# Swap by swap: a nanobody against a Solidesulfovibrio AAA domain protein

The target was the NadR/Ttd14 AAA domain-containing protein from Solidesulfovibrio.

Target sequence: MTADELQEAIWRVDGIRVVIFTDAVTPLPFNEAWSDAFPGDRTVAEYRQARLRQLTDAGIGYAILDGTFEAPSNRIVLQALRASYKQNGAFG

Starting nanobody, numbered sequentially rather than by an antibody scheme: QVQLQESGGGLVQPGGSLRLSCAASGDYRSIVVVGWYRQSPGKQRELVATIIGRSIGYHVYSVKGRFTISRENAKNAWYLQMNSLKPEDTGVYYCHAKDELFRSSWGQGTQVTVSS

This is the structural model for those sequences.
Amino acid sequence: MTADELQEAIWRVDGIRVVIFTDAVTPLPFNEAWSDAFPGDRTVAEYRQARLRQLTDAGIGYAILDGTFEAPSNRIVLQALRASYKQNGAFG
Amino acid sequence: QVQLQESGGGLVQPGGSLRLSCAASGDYRSIVVVGWYRQSPGKQRELVATIIGRSIGYHVYSVKGRFTISRENAKNAWYLQMNSLKPEDTGVYYCHAKDELFRSSWGQGTQVTVSS
């Protein structure tokens, strides 16, 4: 799975924009698959631990973007983050 | 579509400072995330700092508050200010950018050597 494929899968399942910093051709050490969106009442910090930890464990850099192309606070809930995309139209 | 060029590397004594620059050319107006990575001999490339957005710098990763990433708003340039340098900071430093379409670009790297 490449960085581009994972970014699109996260968008499709979780509705979160994640930008992954790695070579485009290097396969990621990422083997989890989810069918349900991460709960909207959980924080960005919780989301990082629950679904993005394999990137951190492998030393792969990434960033989460809100609808204004800014880093969200780790303390906001995913419902608020998801709403930012619709308000600004940045990620459709 | 974006070309990145790092500069500002060199040889410095422990405790010294360097400022790395990353200059973008081409379609740089759409860049939304910039990161600095370093690679030490025999190791994988690791994240050092990132800046997200156009006007306010956040960094997800910093080296114990010694490094600061920044953007020059009037220019297509990003900086890594490295203070209190240590021998373990030695490596090739790469600038990485993603645009609004999530296309990645990497610079060629600039060598930083911290040695007494």

Every structure and binding outcome here came from computation, not from measurement.

## 1. Position 98

The predicted verdict on lysine 98 to glycine, in the binder's CDR3, was reduced binding. Neither this mutant nor the starting design could be placed reliably on the target, so no contacts explained the drop. The starting design remained the baseline.

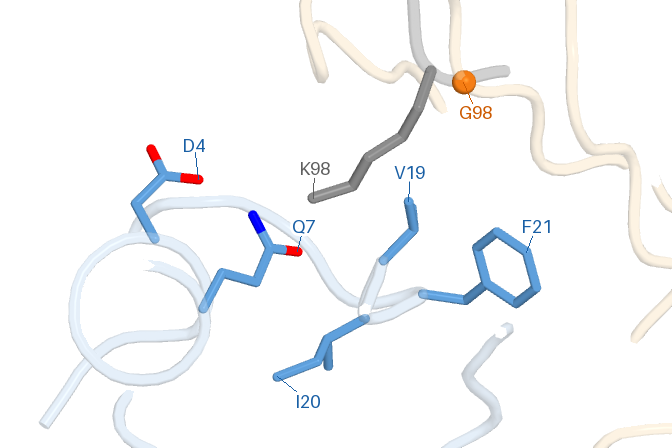
Lysine 98 to glycine, with the old side chain in gray, the new in orange, and target residues including Asp4, Gln7 and Val19 in blue. The close-ups each come from a single predicted structure, whose polar contacts are dashed; a bond that most other predictions lack is treated as absent in the text.

## 2. Positions 52, 54, 98 and 102

With isoleucine 52 to tyrosine and arginine 54 to tyrosine in CDR2, plus lysine 98 to phenylalanine and phenylalanine 102 to tyrosine in CDR3, affinity was expected to decrease. Aromatic rings often anchor interfaces, but this set left the binder's placement uncertain and was dropped.

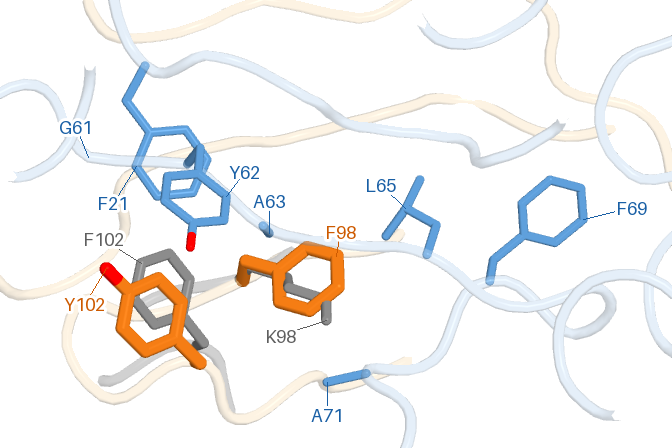
Phenylalanine 102 to tyrosine and lysine 98 to phenylalanine, overlaid near target Phe21, Tyr62, Leu65 and Phe69.

## 3. Position 55

Next came serine 55 to glycine in CDR2, and the predicted call was roughly unchanged binding. With no dependable pose before or after, the mutant revealed little about this position, and the baseline kept its serine.

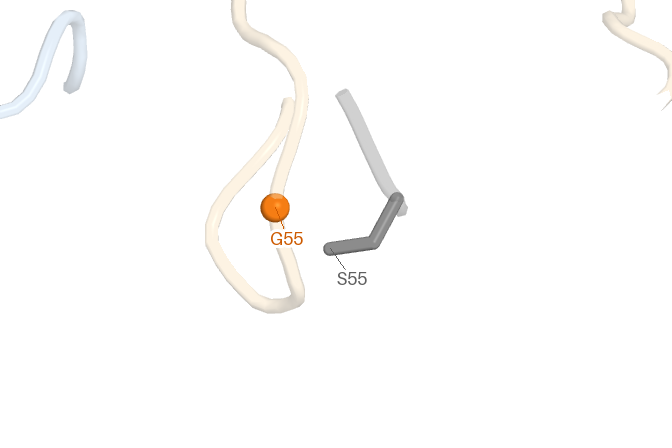
Serine 55 to glycine, overlaid, with no target residue close enough to draw.

## 4. Positions 33, 98, 101 and 104

The computed verdict on valine 33 to isoleucine in CDR1, with lysine 98 to arginine, leucine 101 to arginine and serine 104 to glutamate in CDR3, was greatly improved binding.

The binder now had a well-defined pose. Its Ile33 rested against the target's hydrophobic Val19 and Leu65, and its positively charged Arg98 formed a salt bridge with Asp4 on a target helix. Binder Arg101 only grazed target Phe91 and Gly92, while binder Glu104 sat near target Asp4, a potentially repulsive pairing. The packing and salt bridge plausibly helped, but no single swap could take the credit. All four entered the baseline.

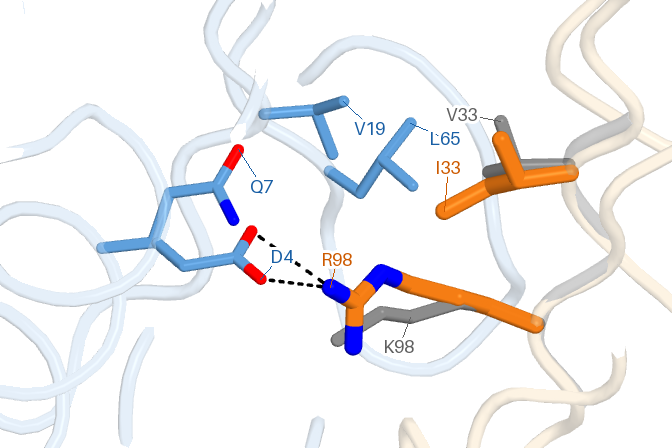
Lysine 98 to arginine and valine 33 to isoleucine, overlaid near target Asp4, Gln7, Val19 and Leu65.

## 5. Positions 50, 53, 99 and 100

With threonine 50 to leucine and glycine 53 to leucine in CDR2, plus aspartate 99 to isoleucine and glutamate 100 to lysine in CDR3, affinity was expected to fall sharply.

In the baseline, binder Thr50 lay against target Phe21, while binder Glu100 leaned on target Phe69 and shared a backbone-to-backbone hydrogen bond with target Phe91. Binder Gly53 and Asp99 merely brushed those last two rings, respectively. The mutant had no reliable pose and was discarded. Added bulk may have crowded the site, though the culprit was not isolated.

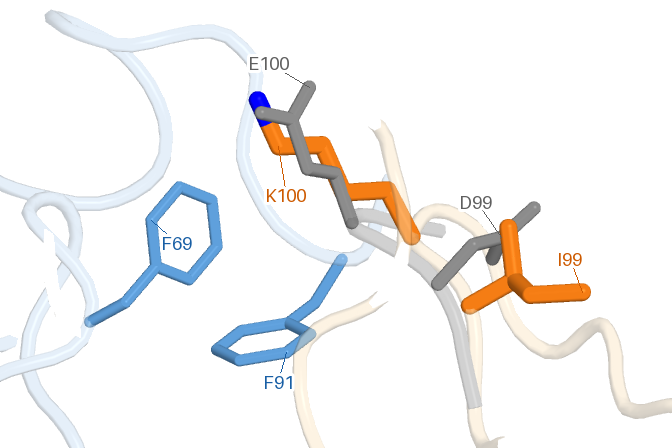
Glutamate 100 to lysine and aspartate 99 to isoleucine, overlaid near target Phe69 and Phe91.

## 6. Position 102

For phenylalanine 102 to lysine in CDR3, the predicted call was much weaker binding. The ring had nestled among target Gln7, Arg17, Val19 and Phe91, and without it the pose became uncertain. A flexible, charged lysine probably could not replace that broad nonpolar surface, and may also have been repelled by target Arg17. Phenylalanine stayed.

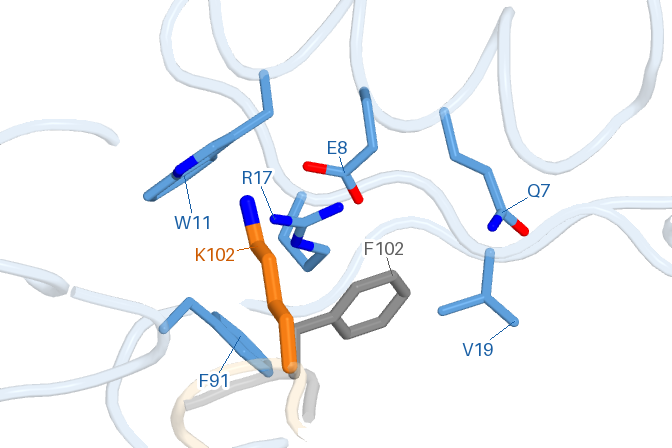
Phenylalanine 102 to lysine, overlaid among target residues including Gln7, Arg17, Val19 and Phe91.

## 7. Position 103

The modelled verdict on arginine 103 to glutamate in CDR3 was improved binding, and this mutant became the baseline. Neither side chain touched the target consistently, so the contacts did not explain the gain. An effect on loop shape or longer-range electrostatics was possible, but only a guess.

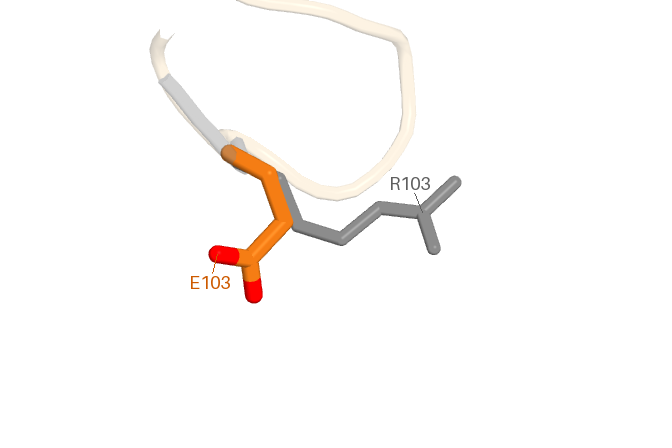
Arginine 103 to glutamate, with no target residue close enough to draw.

## 8. Positions 33, 58, 101 and 102

Given isoleucine 33 to tyrosine in CDR1, tyrosine 58 to phenylalanine in CDR2, and arginine 101 to lysine and phenylalanine 102 to isoleucine in CDR3, affinity was predicted to decrease.

The pose shifted. Binder Tyr33 reached target Phe21 as well as Val19, but binder Phe58 and Lys101 held no steady contact. Binder Ile102 kept target Arg17 and Phe91 while losing Gln7 and Val19, and binder Glu100 lost its backbone bond to target Phe91.

Elsewhere, binder Val32 met target Leu65, binder Tyr37 hydrogen-bonded to the backbone of target Phe21 and Thr22, and binder Glu104 moved clear of target Asp4. These gains apparently did not cover the losses, and the baseline stood.

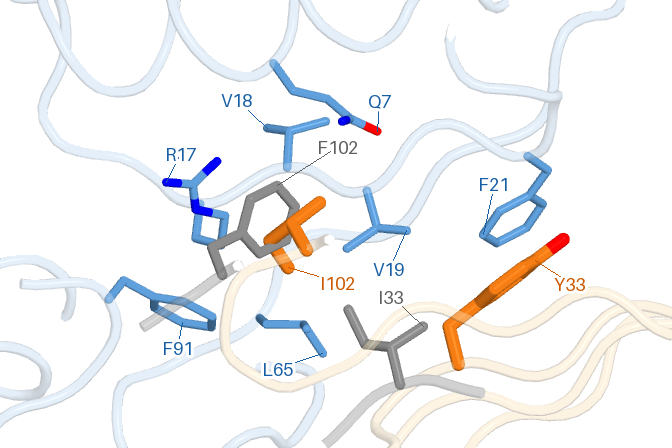
Phenylalanine 102 to isoleucine and isoleucine 33 to tyrosine, near target Arg17, Val19, Phe21 and Phe91.

## 9. Positions 32, 50, 58 and 98

This mutant combined valine 32 to serine in CDR1, threonine 50 to isoleucine and tyrosine 58 to phenylalanine in CDR2, and arginine 98 to histidine in CDR3. The predicted call was far weaker binding.

Binder Val32 had rested on target Phe69, binder Thr50 and Tyr58 on target Phe21, and binder Arg98 had paired with target Asp4. No trustworthy pose remained. Serine is polar and histidine mostly uncharged, so both packing and charge pairing may have suffered. None of the swaps was kept.

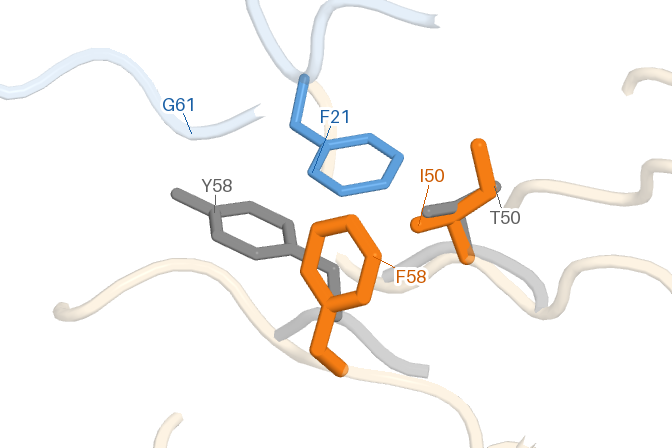
Tyrosine 58 to phenylalanine and threonine 50 to isoleucine, overlaid near target Phe21 and Gly61.

## 10. Position 55

The predicted verdict on serine 55 to methionine was greatly reduced binding. Binder Ser55 had hydrogen-bonded to Glu70 in a target loop. The mutant took a different pose, with its methionine only skimming target Gln7, Glu8 and Arg17. A small hydroxyl side chain seemed to suit the acidic partner, and serine stayed. Glycine had been tolerated here, but in a design without a settled interface.

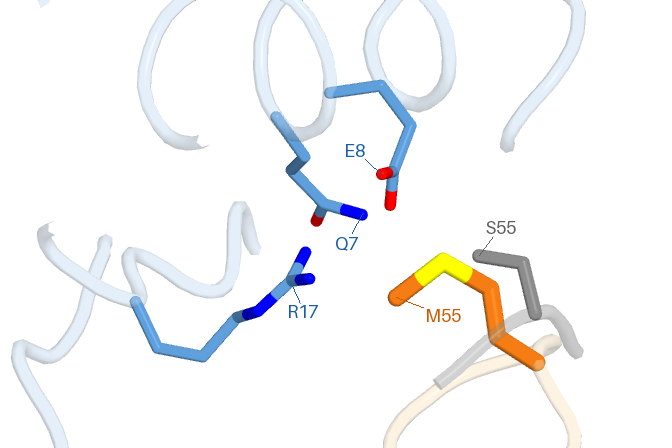
Serine 55 to methionine, overlaid near target Gln7, Glu8 and Arg17.

## 11. Position 98

With arginine 98 to tyrosine, affinity was expected to decrease. The salt bridge to target Asp4 gave way to hydrogen bonds with target Asp4 and Gln7, and the binder's framework Leu47 gained contact with target Thr22. Neutral hydrogen bonds were apparently a poor trade for the charge pair, so arginine remained.

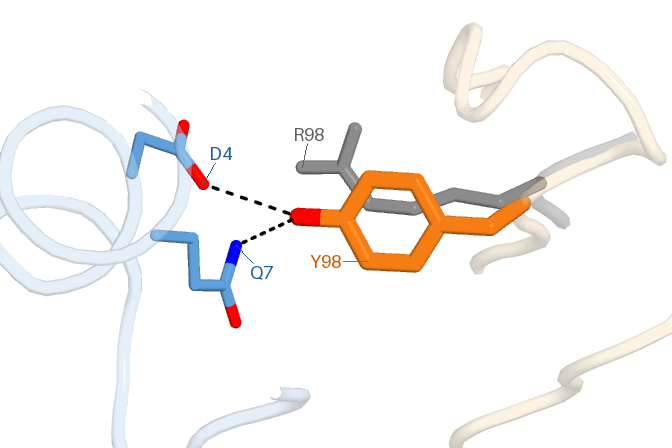
Arginine 98 to tyrosine, beside target Asp4 and Gln7.

## 12. Position 32

Valine 32 to alanine followed, and the computed call was much weaker binding. The valine had sat against target Phe69, whereas the alanine met target Phe21 in a shifted pose. Binder Glu100 also lost its backbone bond to target Phe91, suggesting that valine's branched side chain helped keep the wider interface aligned. The swap was dropped.

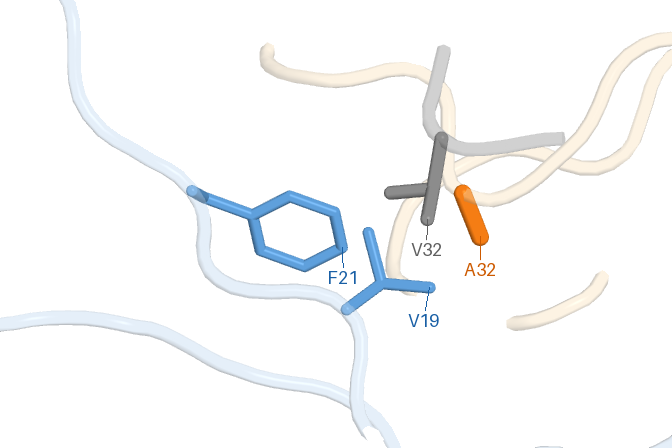
Valine 32 to alanine, overlaid near target Val19 and Phe21.

## 13. Positions 32, 33, 58 and 100

The predicted verdict on valine 32 to leucine, isoleucine 33 to valine, tyrosine 58 to phenylalanine and glutamate 100 to leucine was greatly reduced binding. The old residues had together engaged target Val19, Phe21, Phe69 and Phe91, but the mutant could not be placed with confidence. All the replacements were hydrophobic, which suggested that this nonpolar surface also demanded a particular shape. The baseline stood.

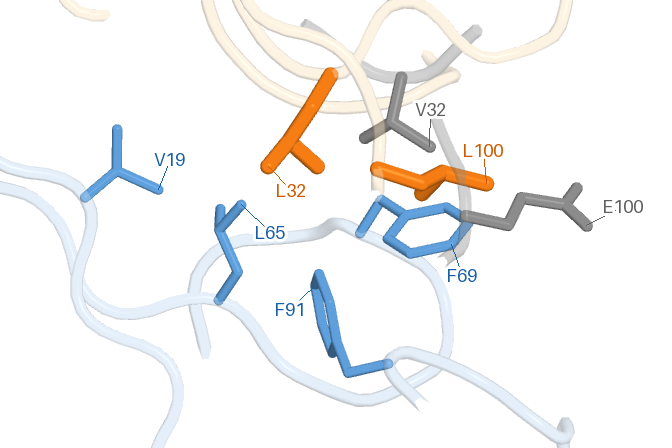
Glutamate 100 to leucine and valine 32 to leucine, near target Val19, Leu65, Phe69 and Phe91.

## 14. Position 101

With arginine 101 to aspartate in CDR3, affinity was predicted to fall. Both residues made only glancing contact with target Phe91 and Gly92, so the contacts offered no explanation. The baseline kept arginine: the charge reversal favored at binder position 103 was evidently no general rule for this loop.

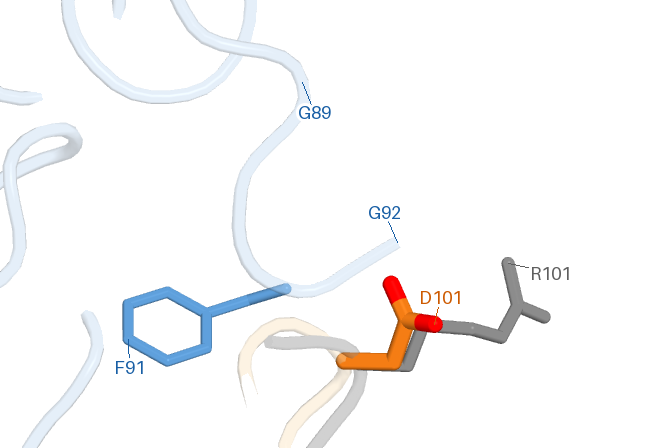
Arginine 101 to aspartate, near target Gly89, Phe91 and Gly92.

## 15. Positions 32, 56, 58 and 100

For valine 32 to alanine, isoleucine 56 to methionine, tyrosine 58 to histidine and glutamate 100 to proline, spread over all three CDRs, the predicted call was far weaker binding.

Binder Ile56 had lain against target Glu70 and Ala71, and the other residues had engaged target Phe21, Phe69 and Phe91. The mutant lacked a convincing pose and was set aside. Proline restricts the backbone and has no amide hydrogen, so it may have disturbed the bond to target Phe91. However, the alanine swap had already been very costly alone.

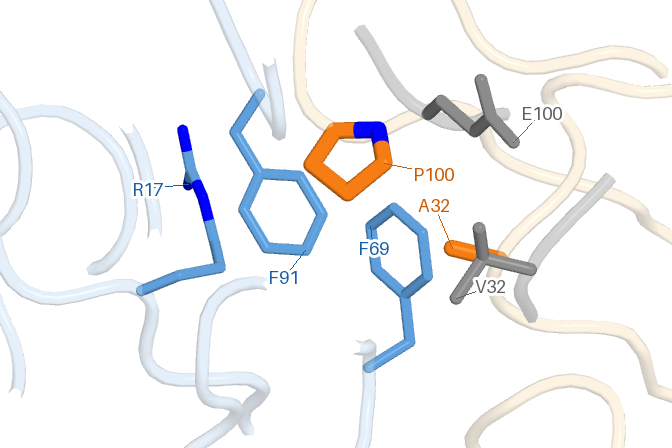
Glutamate 100 to proline and valine 32 to alanine, overlaid near target Arg17, Phe69 and Phe91.

## 16. Position 100

The computed verdict on glutamate 100 to arginine was improved binding, and the mutant became the baseline.

Arginine preserved the packing against target Phe69 and the backbone bond with target Phe91, while adding hydrogen bonds to the backbone of target Asn88 and Gly89. Binder Leu47 also picked up target Thr22. Arginine's long stem and hydrogen-donating tip probably suited a ring with backbone carbonyls nearby. Lysine had appeared here only alongside other swaps, so the value of positive charge alone remained unknown.

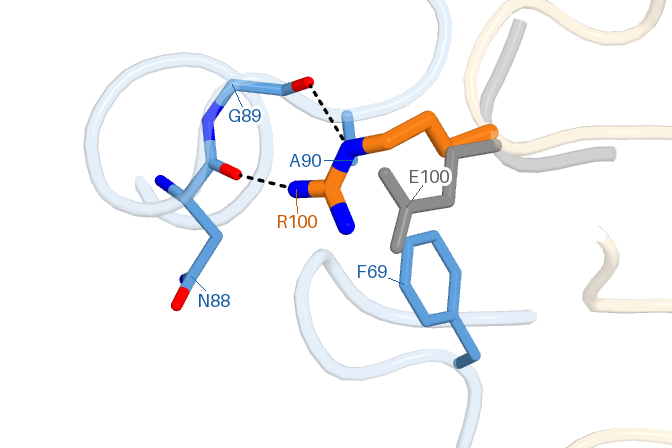
Glutamate 100 to arginine, near target Phe69, Asn88, Gly89 and Ala90.

## 17. Position 58

With tyrosine 58 to phenylalanine on its own, affinity was expected to decrease. Either ring rested on target Phe21, but binder Ser55 lost its backbone hydrogen bond to target Glu70, while binder Ile33 regained contact with target Val19. The tyrosine hydroxyl may have helped position CDR2 indirectly, and it was retained.

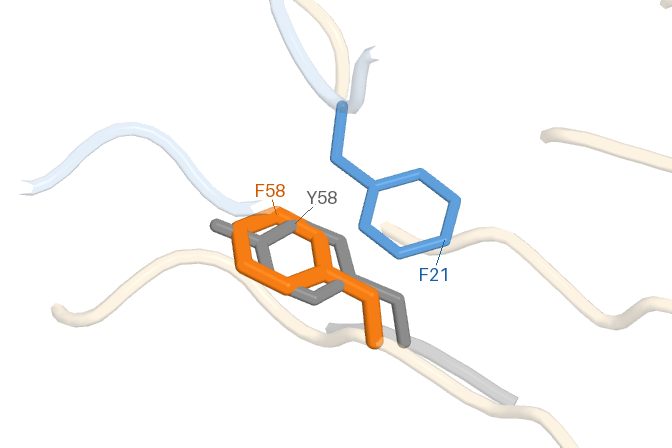
Tyrosine 58 to phenylalanine, beside target Phe21.

## 18. Position 56

Next was isoleucine 56 to alanine in CDR2, and the predicted call was much weaker binding. Isoleucine had covered target Ala63, Glu70 and Ala71, whereas alanine made no lasting contact, probably because it was too short.

Binder Leu47 also lost target Thr22, and binder Ile52 lost target Val19. New packing of binder Ile33 against target Val19 and Leu65, and of binder Val60 against target Phe21, seemingly could not compensate. Isoleucine stayed.

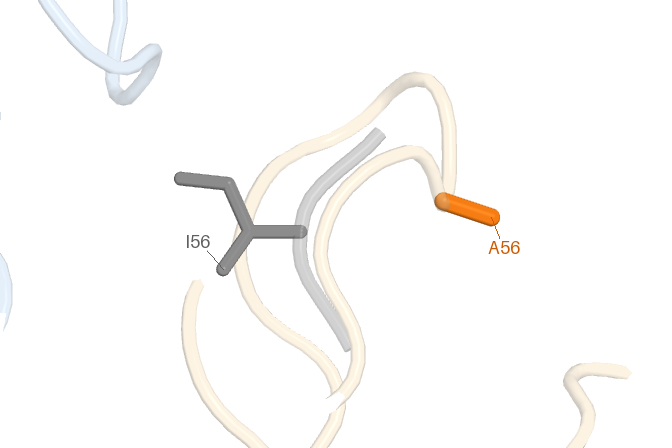
Isoleucine 56 to alanine, overlaid, with no target residue close enough to draw.

## 19. Position 54

The modelled verdict on arginine 54 to lysine in CDR2 was essentially unchanged binding. Both residues hydrogen-bonded to target Glu70 through their own backbone, which probably explained the tolerance. Lysine also leaned against that glutamate without clear benefit, so the baseline kept arginine.

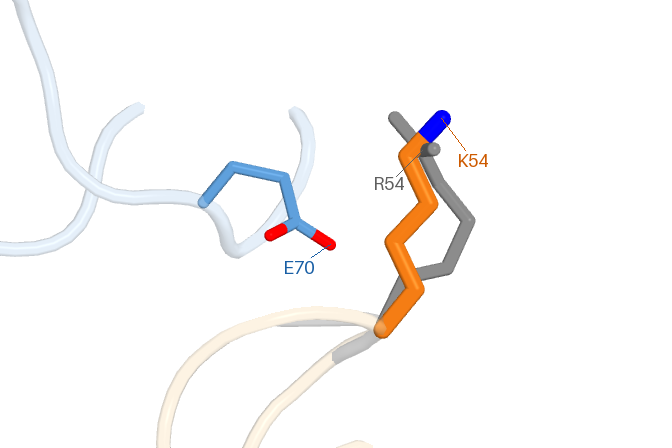
Arginine 54 to lysine, beside target Glu70.

## What the predictions favored

The best design was mutant 16, with a confidently modelled interface and far better predicted binding than the start. It carried valine 33 to isoleucine, lysine 98 to arginine, glutamate 100 to arginine, leucine 101 to arginine, arginine 103 to glutamate and serine 104 to glutamate.

Final sequence: QVQLQESGGGLVQPGGSLRLSCAASGDYRSIVIVGWYRQSPGKQRELVATIIGRSIGYHVYSVKGRFTISRENAKNAWYLQMNSLKPEDTGVYYCHARDRRFEESWGQGTQVTVSS

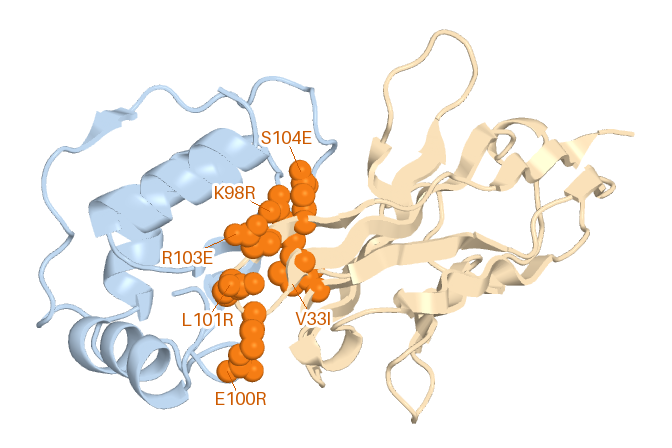
The final complex, with the target pale blue, the binder pale orange and the side chains that differ from the start as orange spheres.

The predictions favored closely fitted packing on the target's hydrophobic strands and loops. That meant an aromatic binder Phe102 among target Gln7, Arg17, Val19 and Phe91, a branched binder Val32 on target Phe69, and a substantial aliphatic binder Ile56 over target Ala63 and Ala71. Binder Leu47, Thr50, Ile52 and Tyr58 gathered around target Phe21, with tyrosine preferred to phenylalanine at 58.

Around this packing, they favored specific polar partners: binder Arg98 for target Asp4, binder Arg100 for the backbone of target Asn88 and Gly89, and binder Ser55 for target Glu70. The backbone bond between binder position 100 and target Phe91 also seemed worth preserving.

Within the binder, they disfavored shrinking position 32 or 56 to alanine, and placing lysine at 102, methionine at 55, tyrosine at 98 or aspartate at 101. Position 54 tolerated lysine, and glutamate was preferred to arginine at 103 for reasons the contacts did not reveal.